The target was a plasmid stabilization protein from Phyllobacteriaceae.

Target sequence: MLVVTPRAARDLDDIHSYIAHDDPSAANDVMRRLVKALKMIAERPAIGRQGATGARRHEWSVPGLPYLIPYRVEAERVIILRVFHTARLRPLDWS

Starting nanobody, numbered sequentially like the target, without an antibody scheme: QVQLQESGGGLVQPGGSLRLSCAASGTIARMFSAGWYRQAPGKERELVASITSRDRTKYAESVEGRFTISRDNVKNTLYLQMNSLKPEDTAMYYCRDDVWESWGQGTQVTVSS

Here is the predicted structure of the unmutated complex.
């Protein structure tokens, strides 16, 4: 099961709004590509590398886009924590 | 890959009101950019109202001031509040998600004396 946290949902809204201000079609295309990446993570959660902190945290760099998707894997679900622009300073703790 | 289901259509007298709903389901059902369209018999499908991220909205000139588009991001539901309905609003109303380019099957609105 795929769970998108409220913070990750806000990240997606912010990405869409930022791009859509200048190019609504490009915003929809980027969003479609991000949503497909989220689905792929849910289907194959092992594709992301594990985080350096030793938590059960994974990260997926979206090919062709400047986004990083940290997520957590639980027994019955994958939890999307953020959708993070790769040029931003990374938080020490994704929670 | 989002699935859309419209509801809330029906028969109403001129000057009446209806509220249409569009429920989204699927792996990720959040609608980031979506809209309501309508098609009367013998006419092309036209945009009625749209909403994007941060709740920016646009309306067809013929409905502005009478219709209100809104969205509930918890329920993943798009709404169209239709007030002061006129016979020329009679049409099949469709919901569309712009990210997936998905359409619902439509709900009929008929405004007649």
């Amino acid at each position: 099961m795929l769970v998108v946290t409220p913070r990750a949902a806000r990240d997606l809204d912010d990405i869409h709004s930022y791009i859509a201000h200048d190019d609504p079609s490009a915003a929809n295309d980027v969003m479609r590509r991000l949503v497909k990446a989220l689905k792929m993570i849910a289907e194959r959660p092992a594709i992301g590398r594990q985080g350096a902190t030793g938590a059960r945290r994974h990260e997926w760099s979206v090919p062709g886009l400047p986004y990083l998707i940290p997520y957590r894997v639980e027994a019955e679900r994958v939890i999307i924590l953020r959708v993070f622009h790769t040029a931003r300073l990374r938080p020490l703790d994704w929670s | 890959q989002v699935q859309l289901q419209e509801s809330g259509g029906g028969l109403v007298q001129p000057g009446g009101s209806l509220r249409l709903s569009c429920a989204a389901s699927g792996t990720i059902a959040r609608m980031f950019s979506a809209g309501w369209y309508r098609q009367a018999p013998g006419k092309e499908r036209e945009l009625v109202a749209s909403i994007t991220s941060r709740d920016r909205t646009k309306y067809a000139e013929s409905v502005e001031g009478r219709f209100t588009i809104s969205r509930d991001n918890v329920k993943n539901t798009l709404y169209l509040q239709m007030n002061s309905l006129k016979p020329e609003d009679t049409a099949m109303y469709y919901c569309r998600d712009d990210v997936w380019e998905s359409w619902g099957q439509g709900t009929q609105v008929t405004v007649s004396s």

All structures and binding effects described here were computed, and none was measured.

The first candidate carried T27E and T52V on the binder. Thr27 in CDR1 had only grazed the target's Leu2 and Lys39, and Thr52 in CDR2 its His16. Predicted binding rose sharply, and this became the parent, the best design so far. Glu27 stayed peripheral, but Val52 packed on the target's Pro24. The binder's Arg56 gained a hydrogen bond to the Ala20 backbone, while its Ser53 lost its hold on His16 and Ser17. Exchanging a hydroxyl for a methyl plausibly suited the nonpolar proline ring.

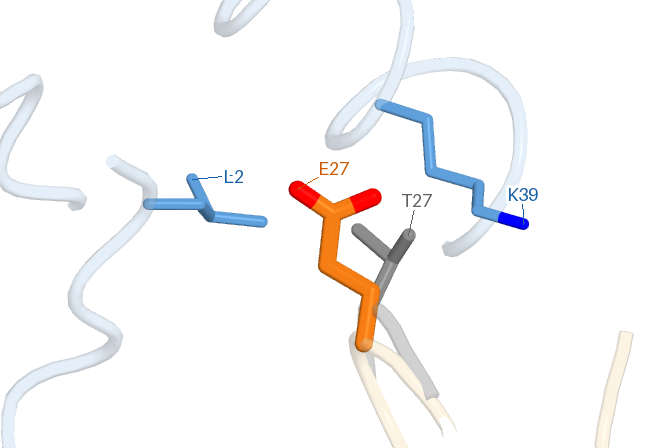
T27E beside the target's Leu2 and Lys39, with the old side chain gray, the new one orange and target residues blue. Throughout, dashed lines are the polar contacts of just the one model drawn; a bond that most other predictions lack is treated as absent in the text.

Next came S33A in CDR1 and D98N in CDR3. Ser33 had lain loosely against the target's His16 and Asn28, and Asp98 against Asn28 and Arg32. The predicted effect on binding was neutral, so the parent stayed. Both new side chains were just as marginal, suggesting that neither the hydroxyl nor the charge had contributed much.

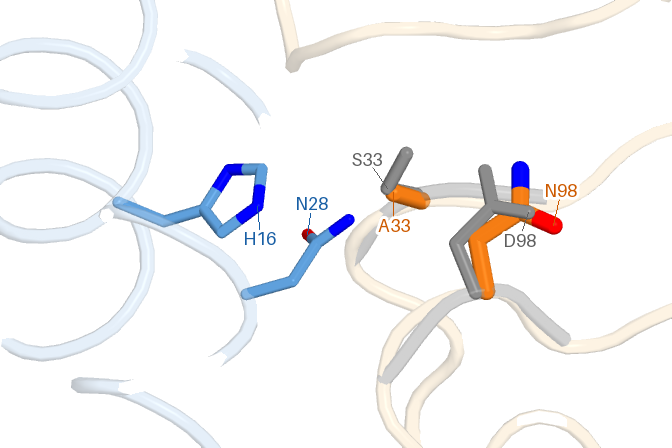
S33A and D98N with the target's His16 and Asn28.

V52T restored the original threonine where valine had packed on Pro24, and E101D shortened a CDR3 glutamate that brushed the target's Arg32. Together they greatly weakened modelled binding. Neither new residue kept a steady contact, and the binder's Ser53 returned to His16 as Arg56 let go of Ala20. This reversal of the CDR2 rearrangement pointed to Val52, though the shorter acid may also have cost something.

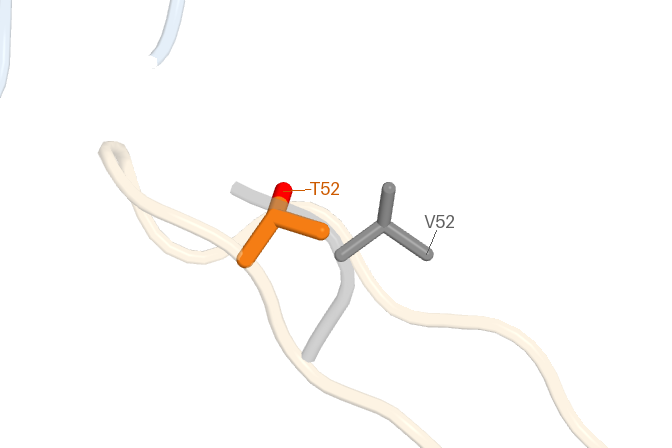
V52T, with the old binder laid onto the new pose and no target residue near enough to draw.

R30Y and R56Y replaced two binder arginines, one salt-bridged to the target's Asp13 and the other bonded to the Ala20 backbone. Predicted binding moved in neither direction, and the parent was kept. Tyr30 packed on Val4 and Ala9 and hydrogen-bonded to the Val4 backbone, while Tyr56 found no lasting partner. The binder's Arg54 and Arg71 took over pairing with Asp13, which may have offset the losses.

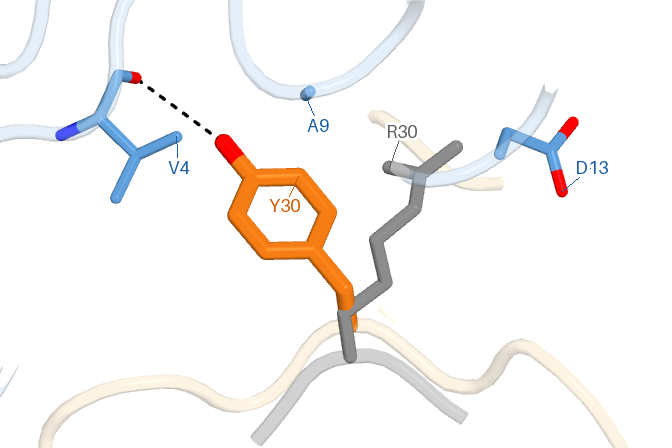
R30Y with the target's Val4, Ala9 and Asp13.

In CDR3, D98G removed a side chain that skimmed the target's Asn28 and Arg32, and W100D removed an indole packed on Val35. Computed binding stayed flat, leaving the parent in place. Asp100 made no steady contact, but the Gly98 backbone hydrogen-bonded to Arg32, and the binder's Glu101 packed and formed a salt bridge there. A better grip on that arginine seemingly made up for the tryptophan.

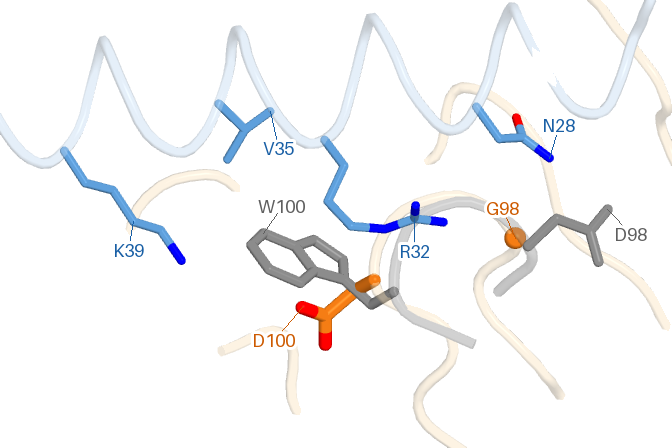
D98G and W100D with the target's Asn28, Arg32, Val35 and Lys39.

The next candidate combined I28V and E101Y. Ile28 in CDR1 had packed on the target's Leu2, Val35 and Leu38, whereas Glu101 only brushed Arg32. The predicted effect was favorable, and both replacements entered the parent. Val28 retained only Val35, with the binder's Glu27 now packing on Leu2. Tyr101 lay against Arg32 and hydrogen-bonded to it and to Asp29, making it the likelier source of the gain, although it was not tested alone.

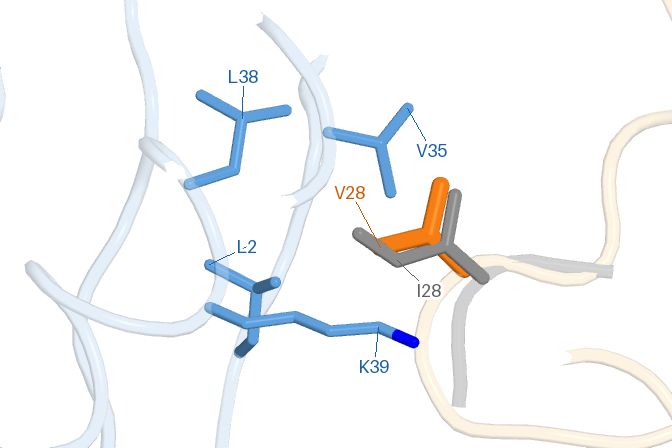
I28V with the target's Leu2, Val35, Leu38 and Lys39.

F32W enlarged a CDR1 ring seated on the target's Leu12, Asp13, His16 and Met31, and S53Y enlarged a serine at the fringe of His16, Ser17 and Ala20. The pair left predicted binding as it was and was not kept. Trp32 held the same partners, reached Val35 and hydrogen-bonded to Asp13. Tyr53 packed on Ser17, Ala20 and His21, while the binder's Asp55 lost a hydrogen bond to Ser17. Evidently there was room for larger rings, but no net reward.

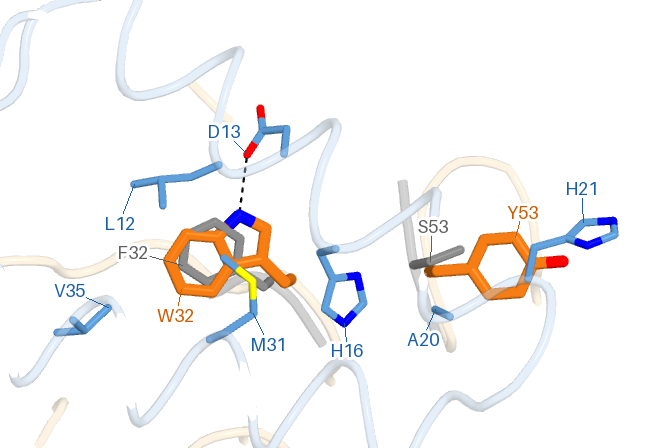
F32W and S53Y with the target's Leu12, Asp13, His16, Ala20, His21, Met31 and Val35.

V52A trimmed the valine on the target's Pro24, and Y101P replaced the tyrosine bonded to Asp29 and Arg32. Modelled binding went steeply downward. Ala52 had no stable contact, Pro101 scarcely reached Arg32, and the binder's Ser53 again settled on His16. Alanine was probably too short and proline lacked the polar group, so either could have been responsible.

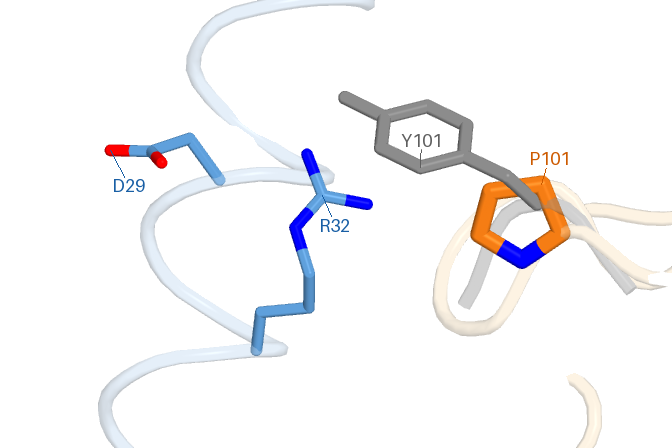
Y101P with the target's Asp29 and Arg32.

W100E and Y101E put acids in place of two CDR3 aromatics. Trp100 had by then been packing on the target's Arg32, Val35 and Lys36, and Tyr101 engaged Asp29 and Arg32. Predicted binding went up, giving a new parent. Glu100 formed a salt bridge with Lys39, and the restored Glu101 packed and paired with Arg32. The binder's Asp98 backbone also bonded to Arg32, and its Val28 reached Leu38. Acids likely suited this basic helix face, with glutamate spanning a gap that the earlier Asp100 had not.

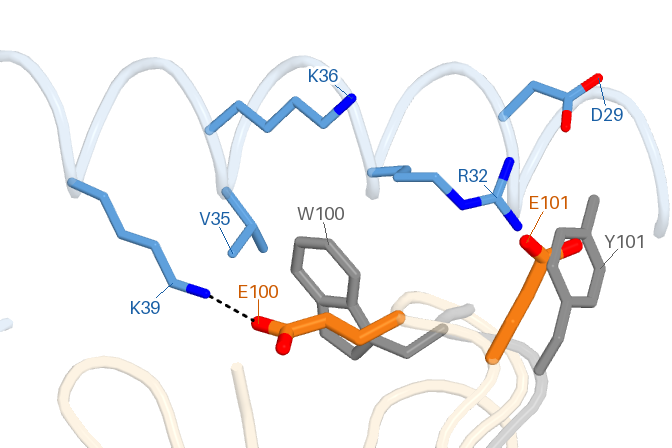
W100E and Y101E with the target's Asp29, Arg32, Val35, Lys36 and Lys39.

E27T and D55T changed two outlying binder acids, Glu27 near the target's Leu2, Lys39 and Ala42, and Asp55 near Ser17. Their computed effect on binding was neutral, and the parent stood. Neither threonine held a contact, though the binder's Val28 and Ala29 picked up Leu2 and Val4. That Glu27 could be given back further suggested that Val52 had driven the first gain.

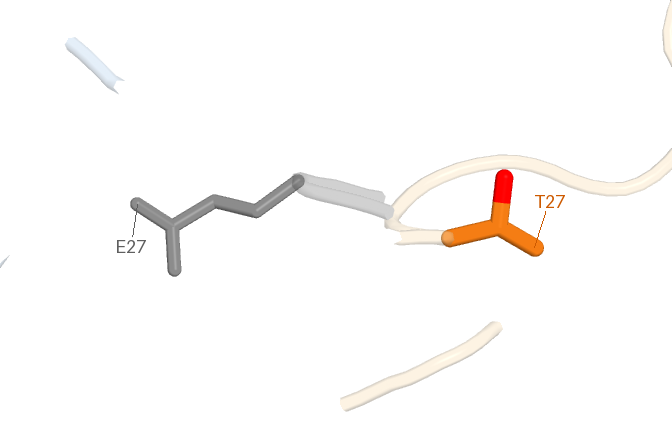
E27T, with the old binder laid onto the new pose and no target residue within drawing range.

F32V took away the ring resting on the target's Leu12, Asp13, His16 and Met31, and D98L changed the residue whose backbone bonded to Arg32. They weakened predicted binding severely. Val32 packed only on His16, and Leu98 lost the hydrogen bond. Valine presumably could not fill the space between the two target helices.

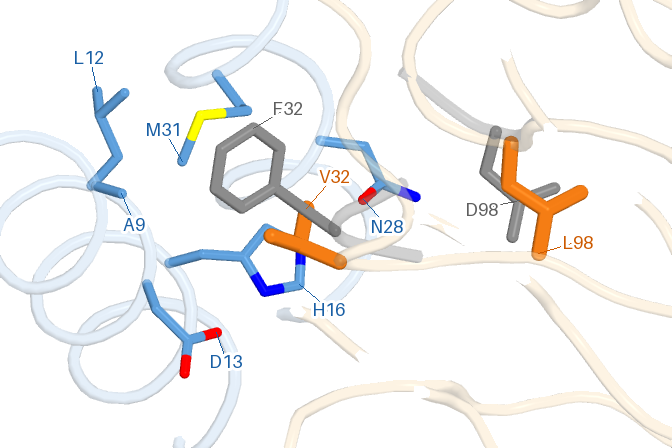
F32V and D98L with the target's Ala9, Leu12, Asp13, His16, Asn28 and Met31.

F32V was then paired with S33G, removing the same ring along with a serine that hardly met the target's His16 and Asn28. Again the predicted direction was sharply downward. Val32 touched Asp13 and His16 but missed Leu12 and Met31, and Gly33 remained marginal. Glycine might have loosened the loop, but two large losses sharing F32V implicated the missing ring.

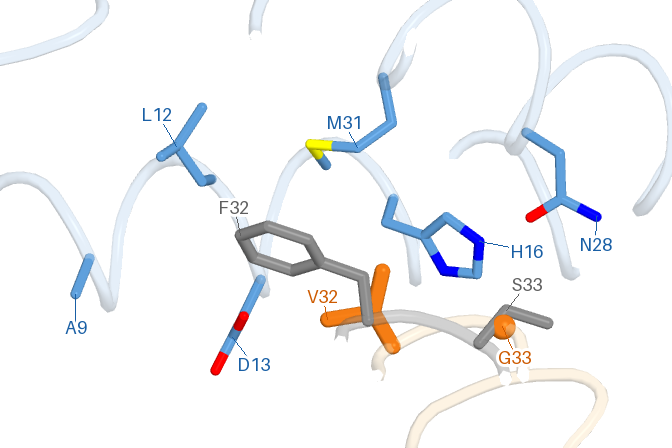
F32V and S33G with the target's Ala9, Leu12, Asp13, His16, Asn28 and Met31.

Another candidate carried D55S and V99T. Asp55 had merely skirted the target's Ser17, while Val99 in CDR3 packed on Met31 and Arg32 and bonded to Arg32 through its backbone. Computed binding fell a long way. Ser55 held nothing steadily. Thr99 kept Met31 and the backbone bond and added a hydrogen bond to Asn28, but stopped packing on Arg32. Since position 55 had tolerated threonine, I suspected a hydroxyl sitting where nonpolar surface was preferred.

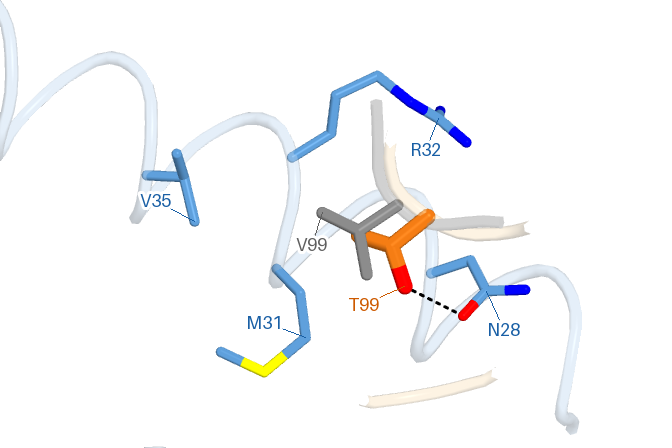
V99T with the target's Asn28, Met31, Arg32 and Val35.

S33K lengthened the small residue beside the target's His16 and Asn28, and R54H replaced a CDR2 arginine that packed on Asp13 and Asp14 and salt-bridged the latter. The predicted effect was strongly detrimental. The complex could not be placed reliably, so there were no contacts to interpret. Crowding by lysine and loss of the arginine's charge were both possible causes.

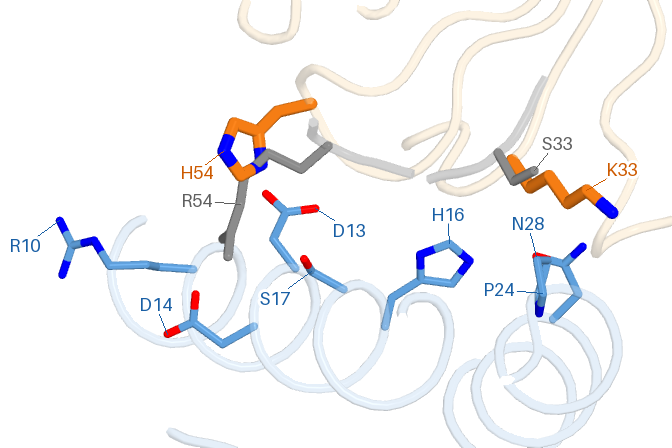
R54H and S33K, laid onto the earlier design's pose, with the target's Arg10, Asp13, Asp14, His16, Ser17, Pro24 and Asn28.

E27Y put a ring at the rim near the target's Leu2, Lys39 and Ala42, and V99E put a charge where valine had packed on Met31 and Arg32. These greatly weakened modelled binding. No trustworthy binding geometry emerged, leaving the cause open, although burying a carboxylate against methionine would be expected to be costly.

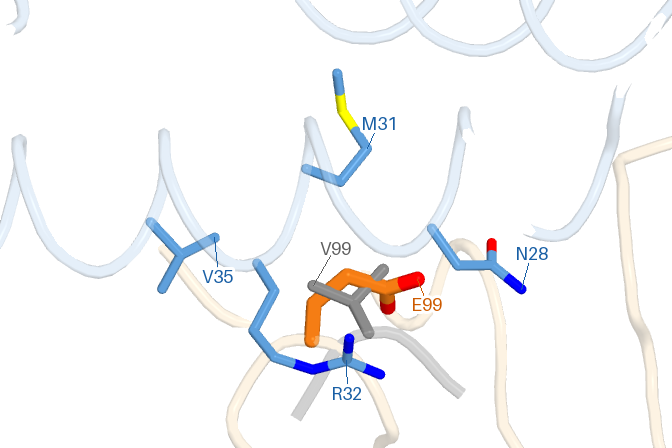
V99E with the target's Asn28, Met31, Arg32 and Val35.

R54W and R56T removed the CDR2 arginines that held the target's Asp14 and Ala20 backbone. Predicted binding headed downward, plainly though less steeply. Trp54 packed on Asp13 and Ser17 and hydrogen-bonded to Ser17, while Thr56 had no steady partner. Arg56 had been replaced before without net loss, so the missing Asp14 salt bridge seemed the likelier cause.

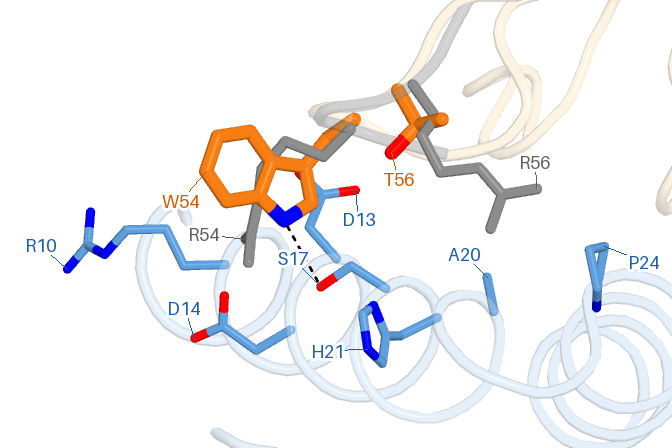
R54W and R56T with the target's Arg10, Asp13, Asp14, Ser17, Ala20, His21 and Pro24.

E27W enlarged the glutamate bordering the target's Leu2, Lys39 and Ala42, and V99G stripped the side chain from against Met31 and Arg32. Predicted binding dropped heavily. Trp27 packed on all three neighbors, but Gly99 kept only its backbone bond, and the binder's Asp98 bond and Glu101 packing at Arg32 disappeared. Val99 may therefore have both supplied packing and braced CDR3.

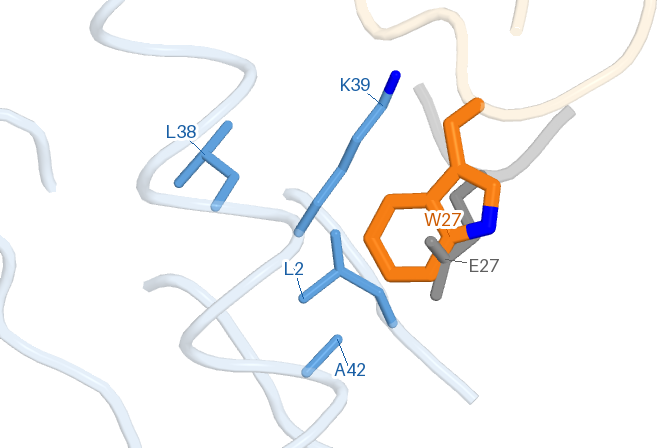
E27W with the target's Leu2, Leu38, Lys39 and Ala42.

The best design overall was the parent produced by W100E and Y101E. It differed from the start by T27E, I28V, T52V and W100E, and was predicted to bind far better, with a confidently modelled interface.

Final sequence: QVQLQESGGGLVQPGGSLRLSCAASGEVARMFSAGWYRQAPGKERELVASIVSRDRTKYAESVEGRFTISRDNVKNTLYLQMNSLKPEDTAMYYCRDDVEESWGQGTQVTVSS

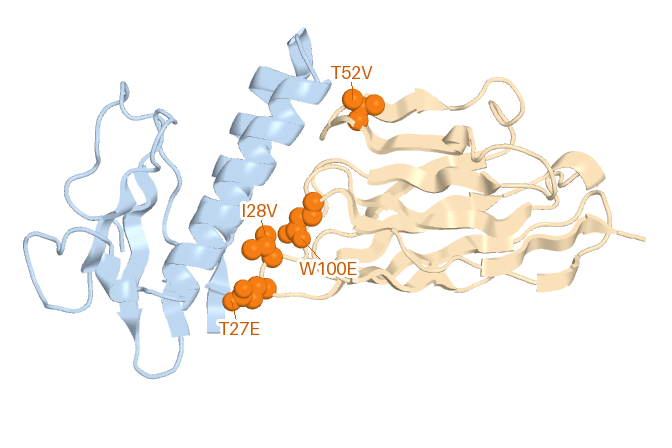
The final complex, with the target pale blue, the binder pale orange and side chains that differ from the start as orange spheres.

Taken together, the predictions favored a nonpolar center flanked by complementary charges. The center called for an aromatic at binder position 32 against the target's Leu12, His16 and Met31, and valines at 99 against Met31 and Arg32 and at 52 against Pro24. A small aliphatic residue at 28 covered Val35 and Leu38. On the acidic side, the binder's Arg54 paired with Asp14 and its more replaceable Arg30 with Asp13. On the basic side, glutamates at 100 and 101 met Lys39 and Arg32. Positions 27, 53, 55 and 56 accepted some change. Bearing in mind that replacements always came in pairs, the predictions argued against losing the ring at 32, shrinking or making polar the residues at 52 and 99, giving up Arg54, and possibly placing a long side chain at 33.